The starting design is an antibody Fv modelled against the cell envelope integrity protein TolA of Salmonella enterica. All structures and binding effects here are computed, and only experiment could confirm them.

Target: MGIESMLKSLRFLPLCVLFLSGYVFADGLSSYAKVIHDVVVNQISDSLDMYKGKSCSVRIGLSRDGTVLYAVDDGGDYGLCNTVVLALHSVKRFPPPPSEQIYQKIKYATFDFKF

Starting design: VH: QVQLQQSGPGLVKPSGTLSLTCAVSGASSFITGNNSWVRQSPGRGLEWIGGIPGIDTTFYSPSLKSRVTMSVDQPKNQFSLHLTSVTAADTAVYYCAREDRRKPYWGQGTLVTVSS VL: DIQLTQSPSSLSVSVGDRVTITCRASQAIDDPFAWYQQKPGKAPKLLLYATDKLQSGVPSRFSGSGSGTDFTLTISSLQPEDFATYYCQHQGHISFFGGGTKVEIK

Numbering runs sequentially along each chain. Binder residues are marked heavy or light, and all others are TolA's.

The Fv spans a strand and a neighboring helix. Heavy Thr32 bonds backbone to backbone with Asp73 on the strand, while heavy Ile31 rests on Val85 and Leu86 in the helix. CDR-H2 and CDR-L3 cover Leu69 and Tyr70, and the light chain reaches Tyr108. In CDR-H3, heavy Glu99 and heavy Arg101 form salt bridges with Arg59 and Asp73, respectively.

Each mutant is made from the incumbent, the best design so far, and its edits carry forward only if it improves on that design.

## Mutant 1: heavy 99

Heavy p.Glu99Lys, in CDR-H3, is predicted to diminish binding sharply. The glutamate pairs with Arg59, and with lysine the complex cannot be modelled reliably. The likely cause is that a positive charge now faces another.

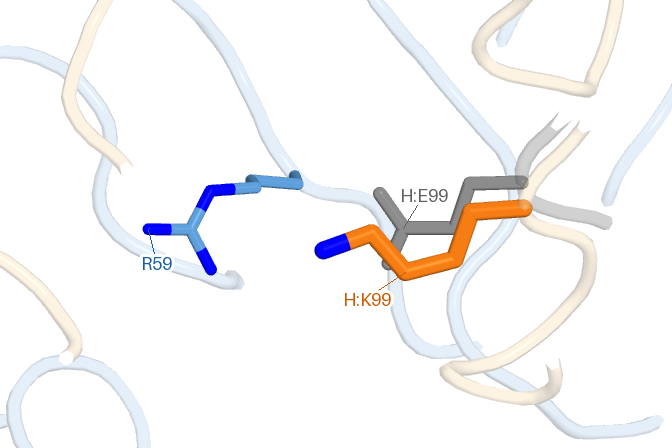
Heavy p.Glu99Lys beside Arg59, with the old side chain gray, the new one orange and target residues blue. Throughout, dashed lines are the polar contacts of just the one model drawn; a bond that most other predictions lack is treated as absent in the text.

## Mutant 2: heavy 32 and 102

Heavy p.Thr32Glu + p.Arg102Lys is computed to be strongly unfavorable. Heavy Thr32 in CDR-H1 sits against Asp73 and Val85, and heavy Arg102 in CDR-H3 against Asp74, but the mutant has no dependable placement. Glutamate beside Asp73 could be repelled, though either edit may be responsible.

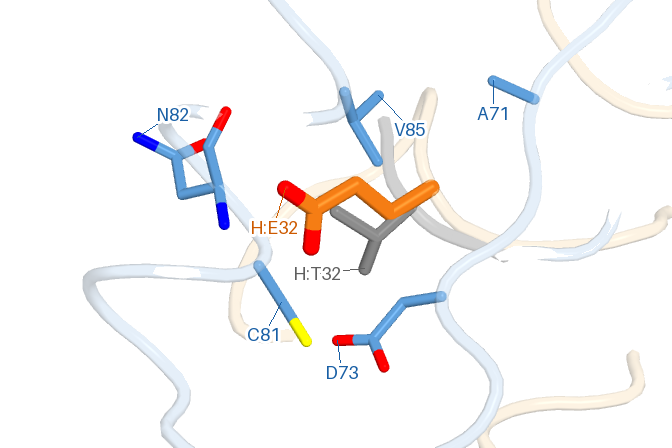
Heavy p.Thr32Glu with Asp73, Asn82 and Val85.

## Mutant 3: heavy 31

Heavy p.Ile31Arg, in CDR-H1, is predicted to boost binding, and becomes the incumbent. Isoleucine lies against Val85 and Leu86, whereas arginine only brushes them and His89. Light Asp30 also comes near the like-charged Glu4. These contacts do not explain the gain.

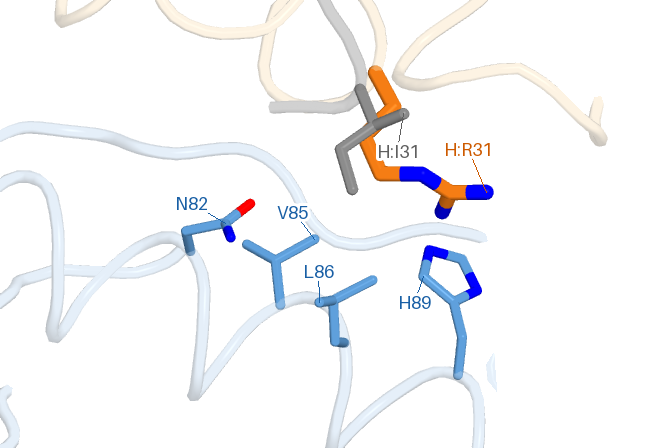
Heavy p.Ile31Arg near Val85, Leu86 and His89.

## Mutant 4: light 93

Light p.His93Pro, in CDR-L3, is computed to be unfavorable. Both side chains lie against Tyr70 and Tyr108, but light Asp31 loses its hydrogen bond to Tyr108. Heavy Glu99 recovers the Arg59 salt bridge, absent in the incumbent, while approaching the like-charged Asp74. The cost may lie in these indirect changes.

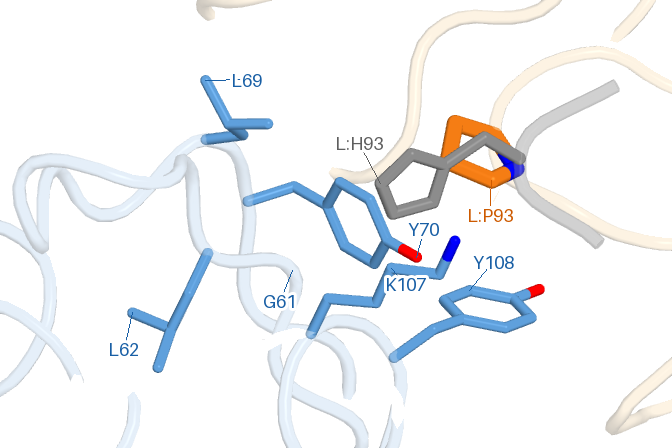
Light p.His93Pro with Tyr70 and Tyr108.

## Mutant 5: heavy 31 and 54

For heavy p.Arg31Lys + p.Gly54Arg, the prediction is greatly diminished binding. In the incumbent, heavy Arg31 skims the helix and heavy Gly54 in CDR-H2 grazes Val72. No trustworthy complex emerges for the mutant. A long side chain may not fit where glycine sits, but the edits cannot be separated.

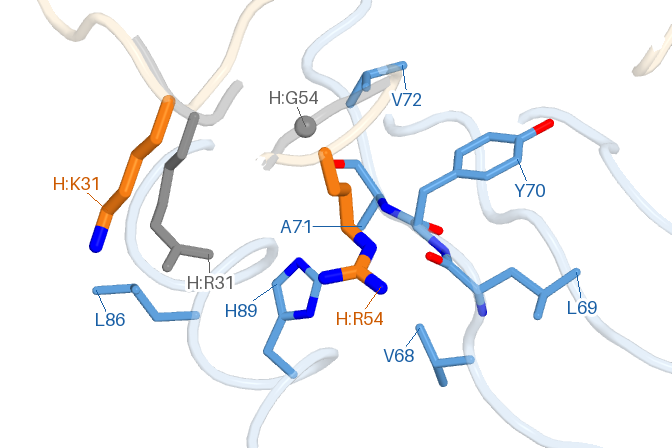
Heavy p.Arg31Lys + p.Gly54Arg laid onto the earlier pose, near Val72, Leu86 and His89.

## Mutant 6: heavy 59

Heavy p.Phe59Tyr, in CDR-H2, is predicted to diminish binding. Phenylalanine covers Leu69 and Tyr70, while tyrosine keeps only a glancing contact with Leu69 as the Fv shifts. The added hydroxyl seems poorly suited to this largely nonpolar patch.

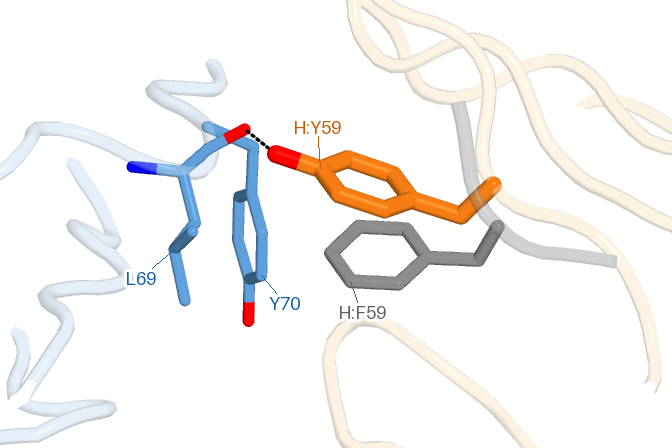
Heavy p.Phe59Tyr beside Leu69 and Tyr70.

## Mutant 7: heavy 54 and 102

Heavy p.Gly54Val + p.Arg102His is computed to be highly unfavorable, and its docking is uncertain. Valine adds branched bulk near Val72, while histidine replaces an arginine that bridges to Asp74 but lies close to the positive Arg59. Crowding or the lost salt bridge could each contribute.

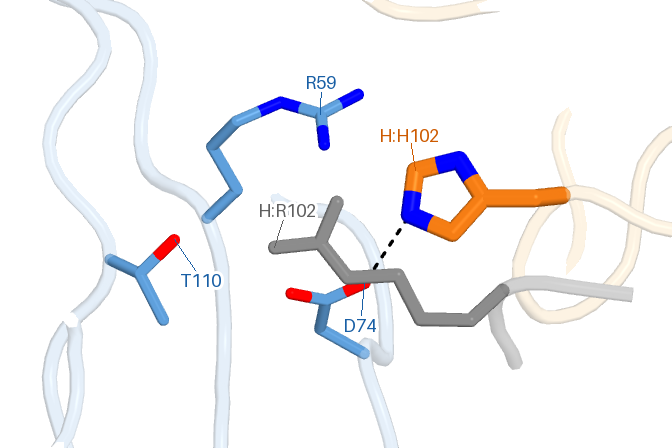
Heavy p.Arg102His with Arg59, Asp74 and Thr110.

## Mutant 8: heavy 53 and 57

The CDR-H2 pair heavy p.Pro53Tyr + p.Thr57Ile is predicted to diminish binding severely. Heavy Pro53 rests on Tyr70, and heavy Thr57 touches Leu69 and hydrogen-bonds to its backbone. The mutant cannot be placed with confidence. Tyrosine needs more room and isoleucine has no hydroxyl to offer, so both are plausible causes.

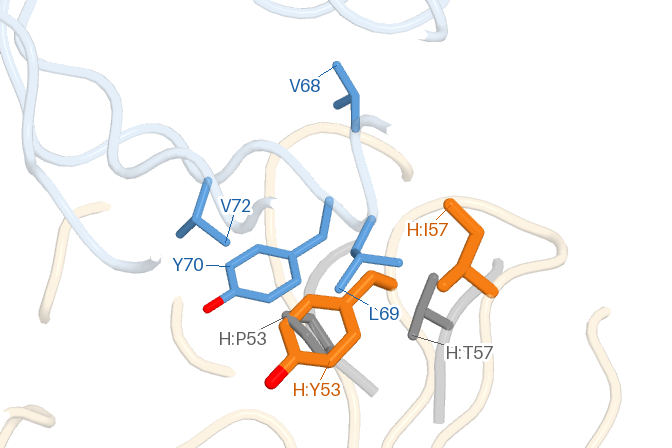
Heavy p.Pro53Tyr + p.Thr57Ile near Leu69 and Tyr70.

## Mutant 9: light 93

Light p.His93Tyr is computed to be unfavorable. Tyrosine keeps histidine's contacts with Tyr70 and Tyr108 and adds a hydrogen bond to the Lys107 backbone. As with proline, however, light Asp31 loses its bond to Tyr108, which may offset the new one.

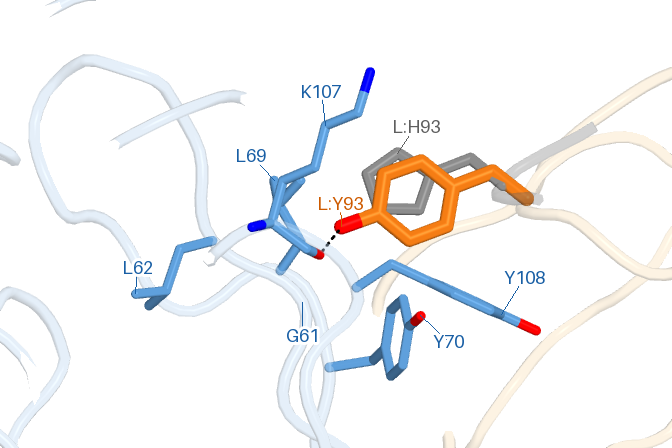
Light p.His93Tyr with Tyr70, Lys107 and Tyr108.

## Mutant 10: heavy 54

Heavy p.Gly54Tyr is predicted to diminish binding substantially. Where glycine just meets Val72, the ring reaches His89. The Fv moves, and both heavy Phe59 and light His93 leave Tyr70. Together with the arginine and valine mutants, this suggests there is little room for a side chain here.

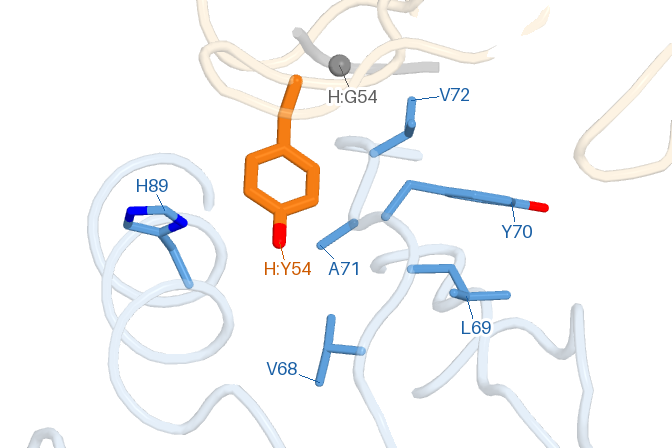
Heavy p.Gly54Tyr near Tyr70, Val72 and His89.

## Mutant 11: heavy 102 and light 31

Heavy p.Arg102Phe + light p.Asp31Ala is computed to be roughly neutral, so the incumbent stays. The Fv docks differently, with heavy Phe102 on Tyr70 and Val72, away from the arginine's partner Asp74. In CDR-L1, light Ala31 meets Tyr70, where aspartate bonded to Tyr108. New nonpolar contacts may compensate for the lost polar ones.

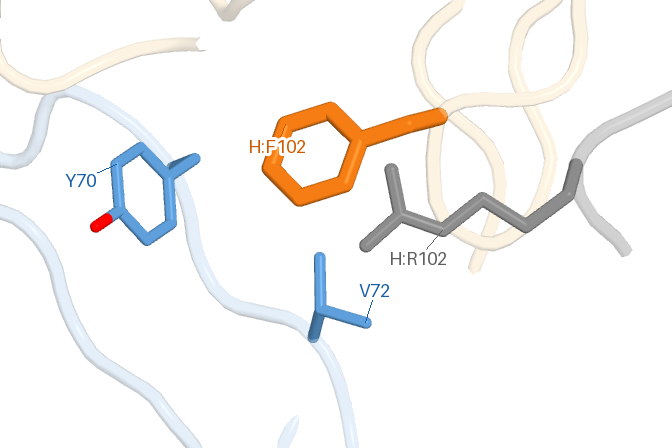
Heavy p.Arg102Phe near Tyr70 and Val72, with the old binder laid onto the new pose.

## Mutant 12: heavy 59 and 101

A large drop in binding is predicted for heavy p.Phe59Leu + p.Arg101Leu, which finds no convincing fit. Heavy Arg101 lies along Asp73, Gly75 and Tyr78, with a salt bridge to Asp73 and a hydrogen bond to the Gly76 backbone. A leucine side chain can form neither bond. The ring covering Leu69 and Tyr70 also goes, so the blame may be shared.

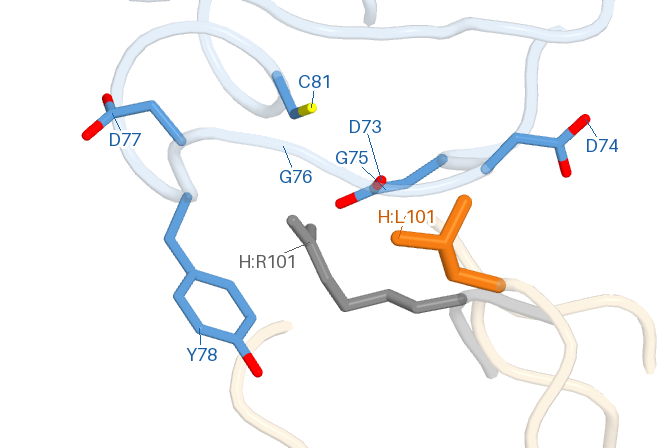
Heavy p.Arg101Leu laid onto the earlier pose, beside Asp73, Gly76 and Tyr78.

## Mutant 13: heavy 28 and 29

Heavy p.Ser28Asn + p.Ser29Gly, in CDR-H1, leaves predicted binding essentially unchanged and is not kept. Asparagine touches Tyr78 as serine does, and heavy position 29 stays marginally in contact with Asn82. Heavy Glu99 regains Arg59, while heavy Phe59 leaves Tyr70 and light Asp31 loses its Tyr108 bond. This edge of the interface appears tolerant.

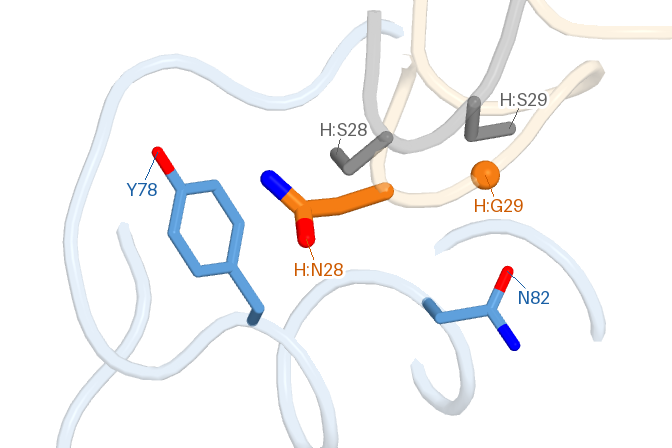
Heavy p.Ser28Asn + p.Ser29Gly with Tyr78 and Asn82.

## Mutant 14: heavy 53

Heavy p.Pro53Trp is computed to be very unfavorable. Proline fits against Tyr70, but tryptophan yields no credible complex. As with tyrosine here, a large ring may crowd the strand, or the loop may need proline's rigidity.

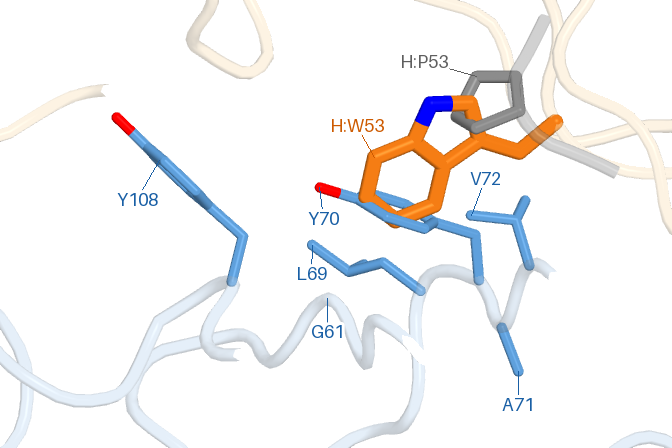
Heavy p.Pro53Trp laid onto the earlier pose, near Leu69, Tyr70 and Val72.

## Mutant 15: heavy 102

Heavy p.Arg102Tyr is predicted to boost binding, and joins heavy Arg31 in the new incumbent. Arginine bridges to Asp74 at the price of lying near Arg59, whereas tyrosine rests against Arg59 and hydrogen-bonds to it. The Fv shifts, separating light Asp30 from Glu4 and giving up the contact of heavy Ser28 with Tyr78 and the light Asp31 bond to Tyr108. Replacing repulsion with a direct interaction probably outweighs those losses.

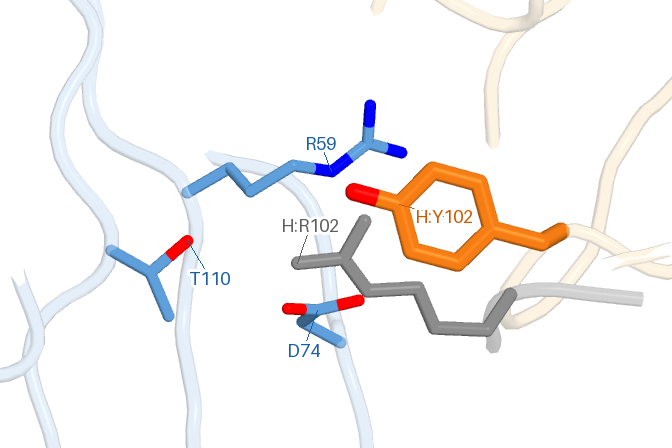
Heavy p.Arg102Tyr with Arg59, Asp74 and Thr110.

## Mutant 16: heavy 100 and light 93

Heavy p.Asp100Ala + light p.His93Pro is computed to be favorable, and both edits are kept. In CDR-H3, the aspartate has no stable partner, while alanine lightly touches Val72 and Asp73. Proline retains histidine's contacts with Tyr70 and Tyr108.

As the Fv resettles, heavy Asn34 gains a hydrogen bond to Tyr70, heavy Thr32 trades packing against Asp73 for Asn82, heavy Phe59 moves from Tyr70 to Leu69, and heavy Arg31 leaves Val85. Removing a negative charge near Asp73 may help. Still, alanine is never tested alone, and proline's earlier predicted penalty came in a different background, so the credit belongs to the pair.

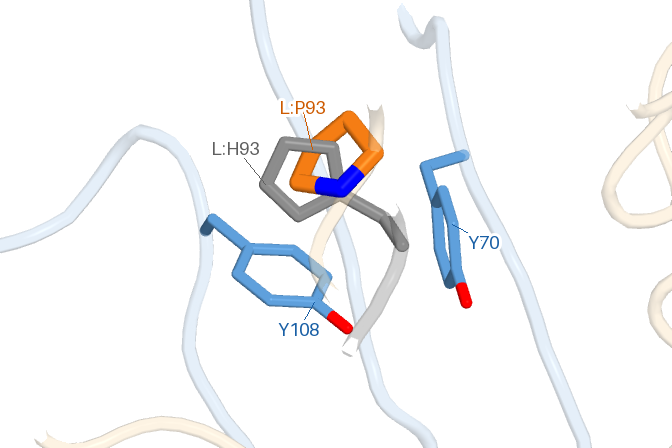
Light p.His93Pro against Tyr70 and Tyr108.

## The resulting design

The best design carries heavy p.Ile31Arg + p.Asp100Ala + p.Arg102Tyr and light p.His93Pro. It is predicted to bind far better than the start, with a confidently modelled interface.

Final design: VH: QVQLQQSGPGLVKPSGTLSLTCAVSGASSFRTGNNSWVRQSPGRGLEWIGGIPGIDTTFYSPSLKSRVTMSVDQPKNQFSLHLTSVTAADTAVYYCAREARYKPYWGQGTLVTVSS VL: DIQLTQSPSSLSVSVGDRVTITCRASQAIDDPFAWYQQKPGKAPKLLLYATDKLQSGVPSRFSGSGSGTDFTLTISSLQPEDFATYYCQHQGPISFFGGGTKVEIK

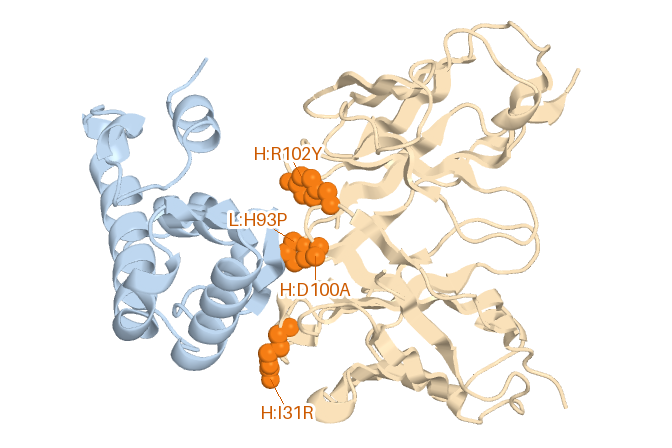
The whole final complex, with TolA pale blue, the Fv pale orange and side chains that differ from the start as orange spheres.

## What TolA wants

The predictions favor a binder anchored at Asp73, with backbone bonds from heavy Thr32 and heavy Arg101, whose side chain also pairs with Asp73 and reaches the Gly76 backbone. Arg59 suits an acid at heavy 99 and a neutral, polar ring at heavy 102, which ends up against both Arg59 and Asp74. Along the helix, arginine is preferred to isoleucine at heavy 31, finally lying against Leu86 and His89.

Over Leu69 and Tyr70, the models favor keeping heavy Pro53, heavy Thr57 and heavy Phe59, with heavy Asn34 bonding to Tyr70. Light Asp31, light Gln91 and light Pro93 meet Tyr108, though the proline is favored only in the design that also has heavy Ala100 and heavy Tyr102.

The predictions argue against positive charge facing Arg59, large rings at heavy 53, added bulk at heavy 54 and a hydroxyl at heavy 59. More tentatively, since the evidence comes from paired edits, they discourage acids near Asp73 and the loss of heavy Arg101.